# Mutating a minibinder against a putative plasmid stabilization protein

The target is a putative plasmid stabilization protein from Nostocales.

Target sequence: MWKVEYTKKFLKELADLPQDVQARIEPIVFQELESENPFDLGYLQKMKGYDDKYKIRVGDYRIGISIDKETQTLICQRVAHRKDIYRTFP

Starting minibinder sequence: MSKKEELKEQRAKLQEEFDNFVINMPERIANAKGMGEGKKEIRMLEDFFVRAKKEFKKKLAELDEKIAQ

Computed backbone of the complex, before any changes:
């Protein structure tokens, strides 16, 4: 079972998104990612050049995720519009 | 495996998922409060918890109806 953690920046950024975008992201990050193998869900896209960085695309928005393989933990680091996310993540 | 047995397995898995959610989500809300998250972030988490619980209960009821058929 994979655990999911959330940074303070992630929660603030998520809460500041438009409501319709929040409603689409919330079930993914607070419910679906906590599974035996979140990589089989089809959401996680590995970032080129990084062994431990992934993204999730939700419309025009991106969720930046890092992993800790030793603890089987996904860390939701950032969420922002696709034009902004790569200035802060990885 | 029969159709009814498949439905009962789905129900058991969904019940386990719901039980874990009911334990984990309050802990997340408490941790967010302890980290000093703003009221907007806390309300977002609390509102999601209420909505998600309703969806779990609805899905369990739908499975129970199918199993009873």
């Amino acid at each position: 079972m994979w655990k999911v953690e959330y940074t303070k920046k992630f929660l603030k950024e998520l809460a500041d998104l438009p409501q319709d975008v929040q409603a689409r992201i919330e079930p993914i990050v607070f419910q679906e990612l906590e599974s035996e193998n979140p990589f089989d869900l089809g959401y996680l896209q590995k970032m080129k050049g990084y062994d431990d960085k992934y993204k999730i695309r939700v419309g025009d928005y991106r969720i930046g995720i890092s992993i800790d393989k030793e603890t089987q933990t996904l860390i939701c680091q950032r969420v922002a519009h696709r034009k902004d996310i790569y200035r802060t993540f990885p | 495996m029969s159709k009814k047995e498949e439905l009962k397995e789905q129900r058991a898995k969904l019940q386990e998922e719901f039980d874990n959610f009911v334990i984990n989500m309050p802990e997340r809300i408490a941790n967010a409060k302890g980290m000093g998250e703003g009221k907007k972030e806390i309300r977002m988490l609390e509102d999601f918890f209420v909505r998600a619980k309703k969806e779990f209960k609805k899905k369990l009821a739908e499975l129970d109806e199918k199993i009873a058929q």

All structures and binding outcomes described here are computed predictions, and none has been measured.

## Trial 1: K8→E

The mutation K8→E leaves predicted binding essentially unchanged. Binder position 8 lies in helix 1, and neither lysine nor glutamate keeps up a contact with the target there, which probably explains why the charge can be reversed. The starting design remains the parent, the best design so far and the basis for the next trial.

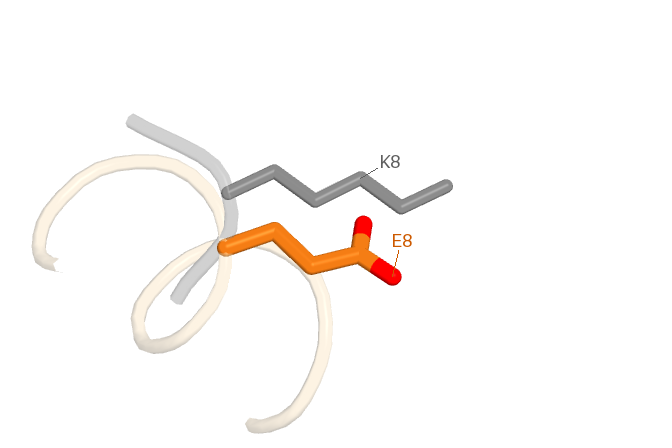
Binder K8→E, with the old side chain gray and the new one orange; target residues, blue in close-ups, are too distant to appear. Dashes in these pictures mark polar contacts in a single prediction; only those that persist from model to model count as bonds in the text.

## Trial 2: N24→Y/F48→M

Together, N24→Y/F48→M give a large predicted loss. In the parent, N24 of helix 1 only grazes target E34, while F48 of helix 2 rests against target E26, P27 and F30. Exchanging that flat ring for a flexible methionine may loosen the packing. However, the variant cannot be placed reliably on the target, and the two effects cannot be separated. Neither mutation is kept.

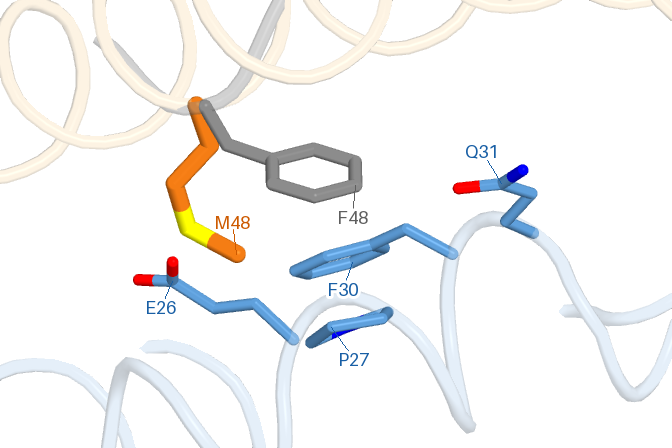
Binder F48→M, overlaid on the parent's pose beside target E26, P27 and F30.

## Trial 3: K40→L

With K40→L, the design is expected to be a much weaker binder. The parent's K40, in helix 2, lies against target A15, donates a hydrogen bond to its backbone and forms a salt bridge with target D16. Leucine can offer packing but neither polar interaction. That is a likely cause, although the variant has no dependable pose to inspect. K40 stays.

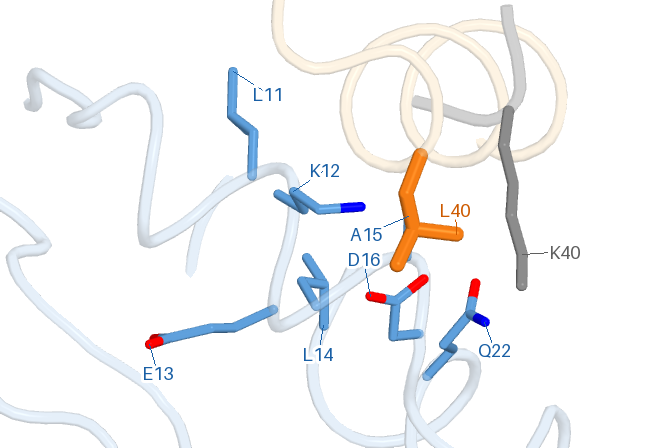
Binder K40→L, overlaid on the parent's pose near target A15, D16 and their neighbors.

## Trial 4: F48→D

F48→D makes a far poorer predicted binder. Its placement is uncertain, but a short, charged aspartate is ill suited to replace a ring covering target P27 and F30. It would also bring negative charge close to target E26. The parent keeps F48.

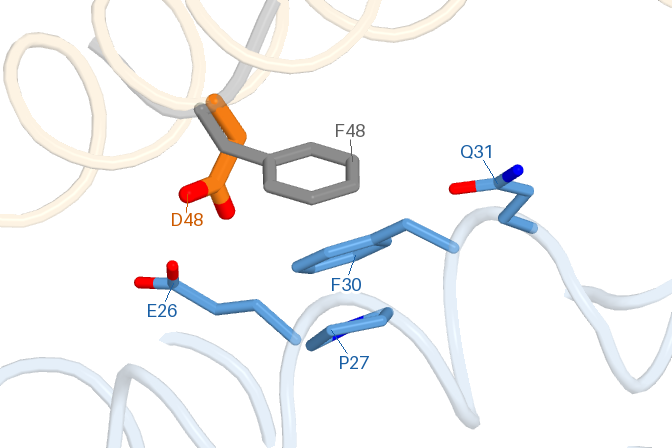
Binder F48→D, superimposed on the parent's pose with target E26, P27, F30 and Q31.

## Trial 5: N24→D

The N24→D variant is inferior by the score. Binder N24 has only a glancing contact with target E34, and aspartate makes no lasting contact at all. The two side chains are similar in size, so repulsion between the new carboxylate and E34 is a reasonable inference. The mutation is dropped.

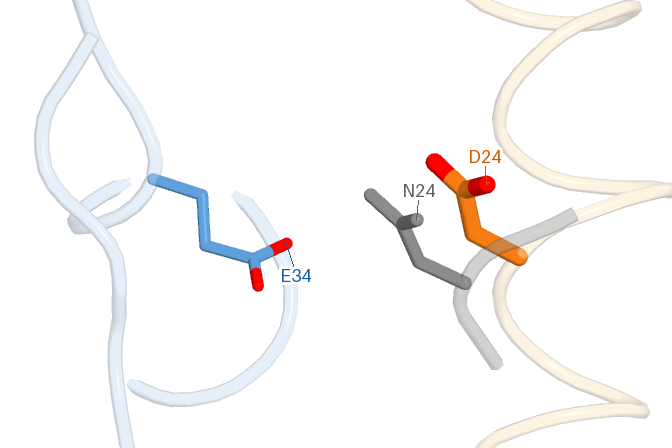
Binder N24→D beside target E34.

## Trial 6: M44→Y

A large predicted loss follows M44→Y. In helix 2 of the parent, M44 sits against target L14 and A15. Tyrosine retains both contacts, reaches target Q22 and E26, and hydrogen-bonds to E26. Binder L45 also gains contact with target L11.

Elsewhere, packing disappears between binder K40 and target A15, binder E41 and target L11, and binder F48 and target P27. The bulky ring may be shifting the helix out of its fit, a reminder to check the neighbors whenever a mutation adds contacts. M44 is retained.

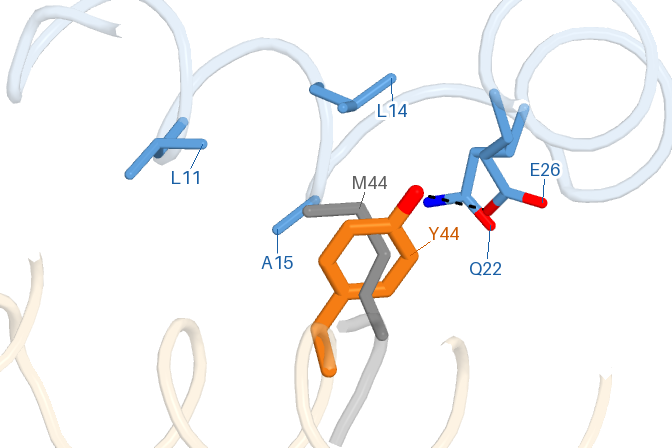
Binder M44→Y among target L11, L14, A15, Q22 and E26.

## Trial 7: K40→I

K40→I is far inferior to the parent by the score. No reliable bound arrangement emerges. Like leucine, isoleucine cannot pair with target D16 or offer a side-chain hydrogen bond to target A15, suggesting that hydrocarbon alone does not replace lysine here. The parent is unchanged.

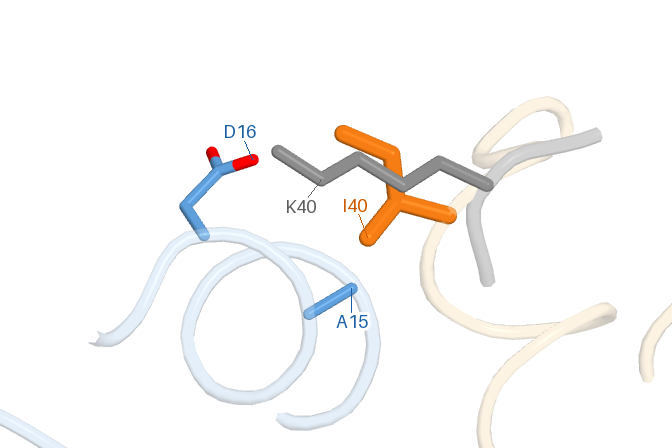
Binder K40→I, overlaid on the parent's pose next to target A15 and D16.

## Trial 8: R28→K

R28→K yields a better predicted binder. In helix 1, arginine lies against target Y6, hydrogen-bonds to it and to the backbone of target F30, and forms a salt bridge with target E34. Lysine preserves the Y6 packing and the salt bridge, but hydrogen-bonds to the backbone of target V4 instead. Its compact charged tip may fit beside the target strand more easily than arginine's broad guanidinium group. This variant becomes the parent.

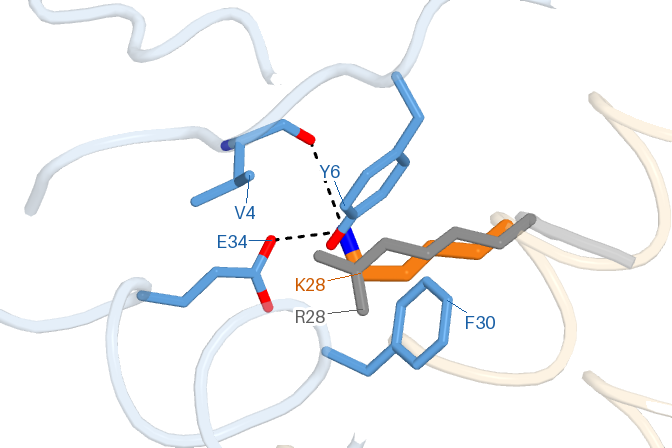
Binder R28→K with target V4, Y6, F30 and E34.

## Trial 9: K13→R

Predicted binding is about the same after K13→R. This helix 1 mutation preserves the positive charge, and neither side chain engages the target consistently. It is not carried forward.

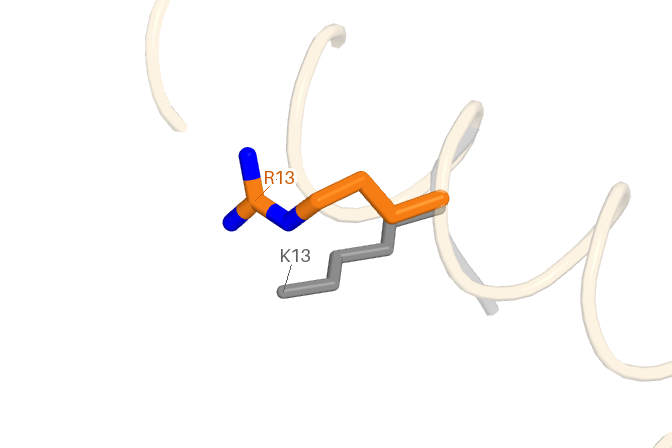
Binder K13→R, with no target residue near enough to show.

## Trial 10: F48→E/R51→Y

The F48→E/R51→Y design is expected to be a much weaker binder. In the parent, both helix 2 residues meet target E26: F48 through packing that extends to P27 and F30, and R51 through a salt bridge. The mutations remove the positive partner of E26 and put an acid beside it. This could explain the loss, but the pose is unresolved and neither mutation is tested alone. Both are discarded.

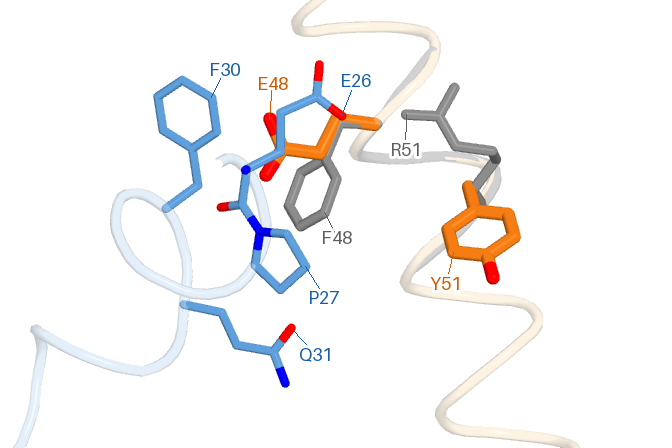
Binder F48→E/R51→Y, superimposed on the parent's pose near target E26, P27 and F30.

## Trial 11: L45→M/E55→S

L45→M/E55→S brings a predicted gain. Both positions are in helix 2. Binder L45 touches target F30, whereas the longer, unbranched methionine spans target L11 and F30. Binder K28 also gains packing against target E34. Position 55 has no persistent contact before or after, so fuller coverage of the hydrophobic patch is a plausible explanation, though the credit belongs to the pair. Both mutations enter the parent.

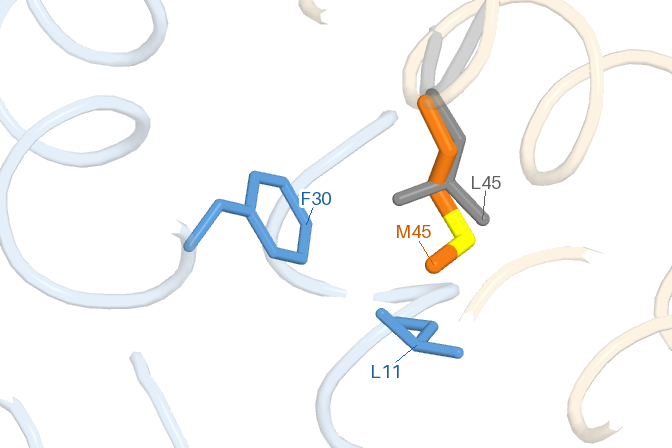
Binder L45→M with target L11 and F30.

## Trial 12: M25→I/G36→S

M25→I/G36→S produces a poorer predicted binder. Binder M25 reaches from helix 1 to target F30, a contact the shorter, branched isoleucine does not maintain. In the binder loop, G36 brushes target K8, while serine has no stable partner. Binder M35 gains contact with target T7, and binder E37 loses target L11. Reduced F30 coverage, a rearranged loop or both could be responsible. The parent stands.

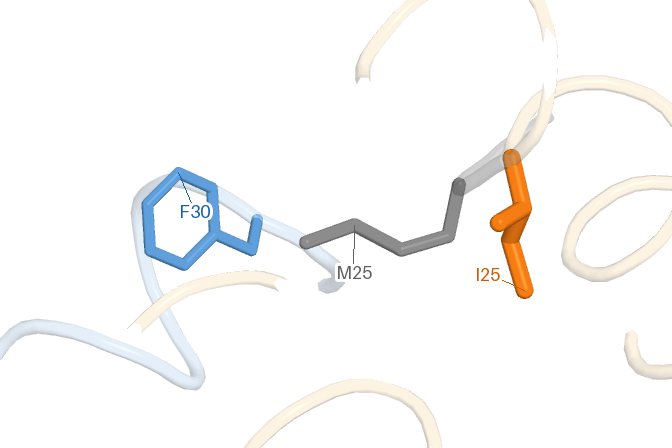
Binder M25→I beside target F30.

## Trial 13: F21→D/K40→F

By the score, F21→D/K40→F is far inferior. The parent's F21, in helix 1, leans on target Q31, and its K40 contacts target A15 and pairs with D16. The mutations take away a packing ring at one site and a positive charge at the other. Either might be costly, and the variant gives no trustworthy pose to help distinguish them. Neither is kept.

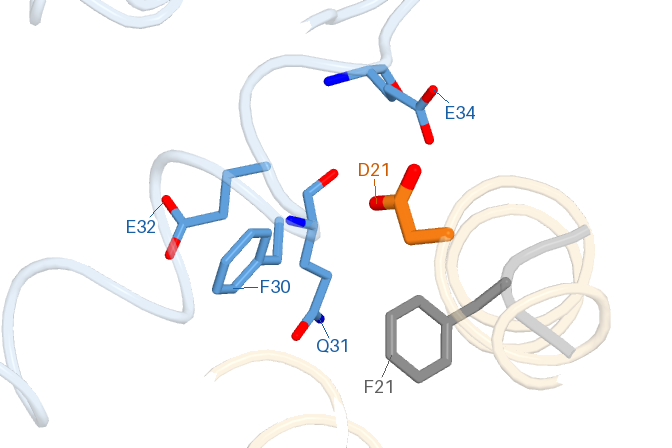
Binder F21→D, overlaid on the parent's pose near target F30, Q31, E32 and E34.

## Trial 14: E37→V

With E37→V, the design is expected to be a stronger binder. Glutamate in the binder loop lies against target K8 and L11. Valine retains only K8, and binder K28 loses its packing against target E34 while keeping the salt bridge. These contacts do not explain the gain. The variant becomes the new parent.

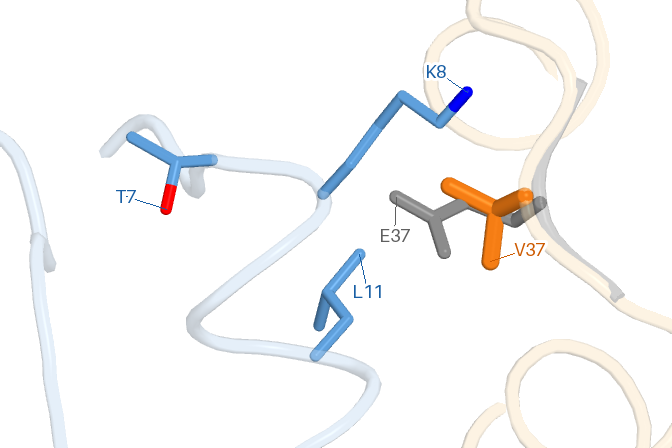
Binder E37→V with target T7, K8 and L11.

## Trial 15: E16→R

E16→R comes out roughly level with the parent by the score. Neither residue at this helix 1 position holds a target contact, so the charge reversal probably goes unfelt at the interface. The parent keeps E16.

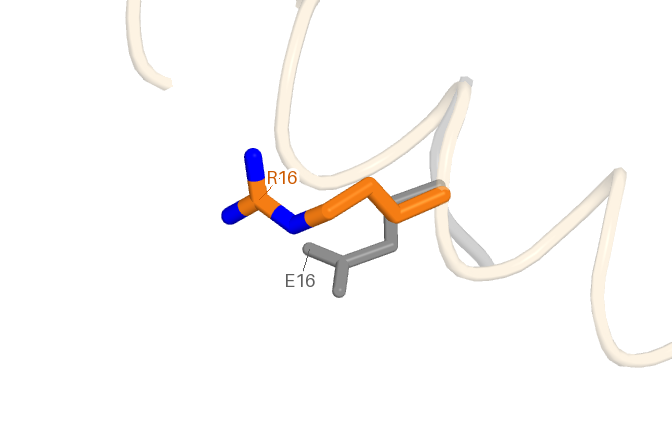
Binder E16→R, with the target too far away to be drawn.

## Trial 16: E6→K

There is no appreciable predicted gain or loss from E6→K. Binder position 6, early in helix 1, lacks a regular target partner with either charge. The mutation is not adopted.

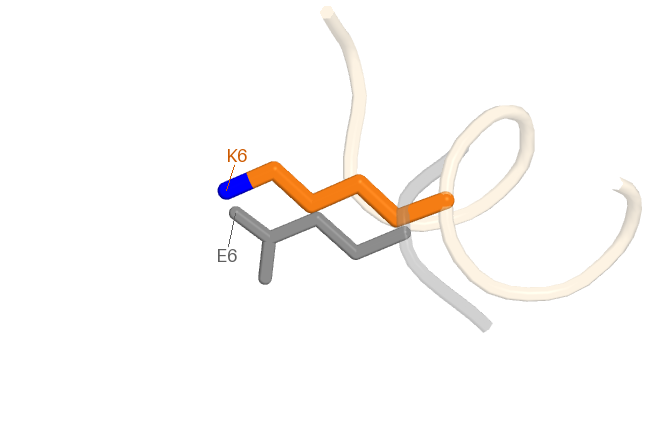
Binder E6→K, with no target residue within drawing range.

## The final design and what the target wants

The best design is the one from trial 14, carrying R28→K/E37→V/L45→M/E55→S. It is a far better predicted binder than the starting design, and its interface is modelled with confidence.

Final sequence: MSKKEELKEQRAKLQEEFDNFVINMPEKIANAKGMGVGKKEIRMMEDFFVRAKKSFKKKLAELDEKIAQ

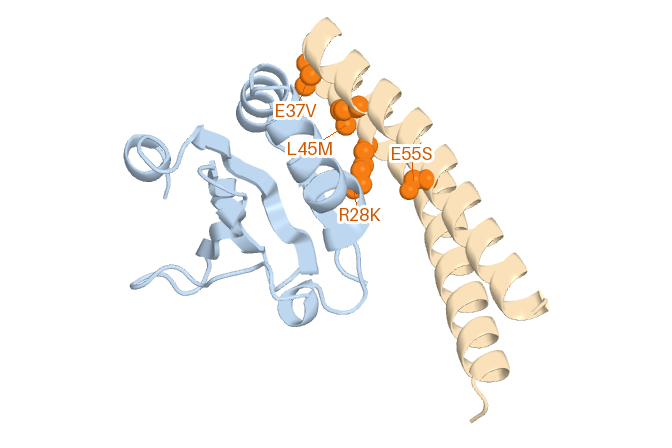
The final complex, with the target pale blue, the binder pale orange and the mutated side chains shown as orange spheres.

The predictions favor hydrophobic coverage centered on target F30, supplied by binder M25, M44, M45 and F48. Flexible methionines appear to suit this surface: M44 also reaches target L14, A15 and Q22, and M45, introduced together with S55, reaches target L11. Aromatic rings complete the packing, with binder F48 against target E26 and P27, and binder F21 and F56 against target Q31.

Around this patch, the favored design matches target acids with positive side chains: binder K40 with D16, binder R51 with E26 and binder K28 with E34. Lysine is preferred to arginine at binder position 28, where it also meets target V4 and Y6, and valine is preferred to glutamate at loop position 37.

The predictions argue against hydrophobic replacements for binder K40, an acid at position 48 or 24, and a bulky tyrosine at 44. The changes tried at binder positions 6, 8, 13 and 16, away from the interface, make little predicted difference.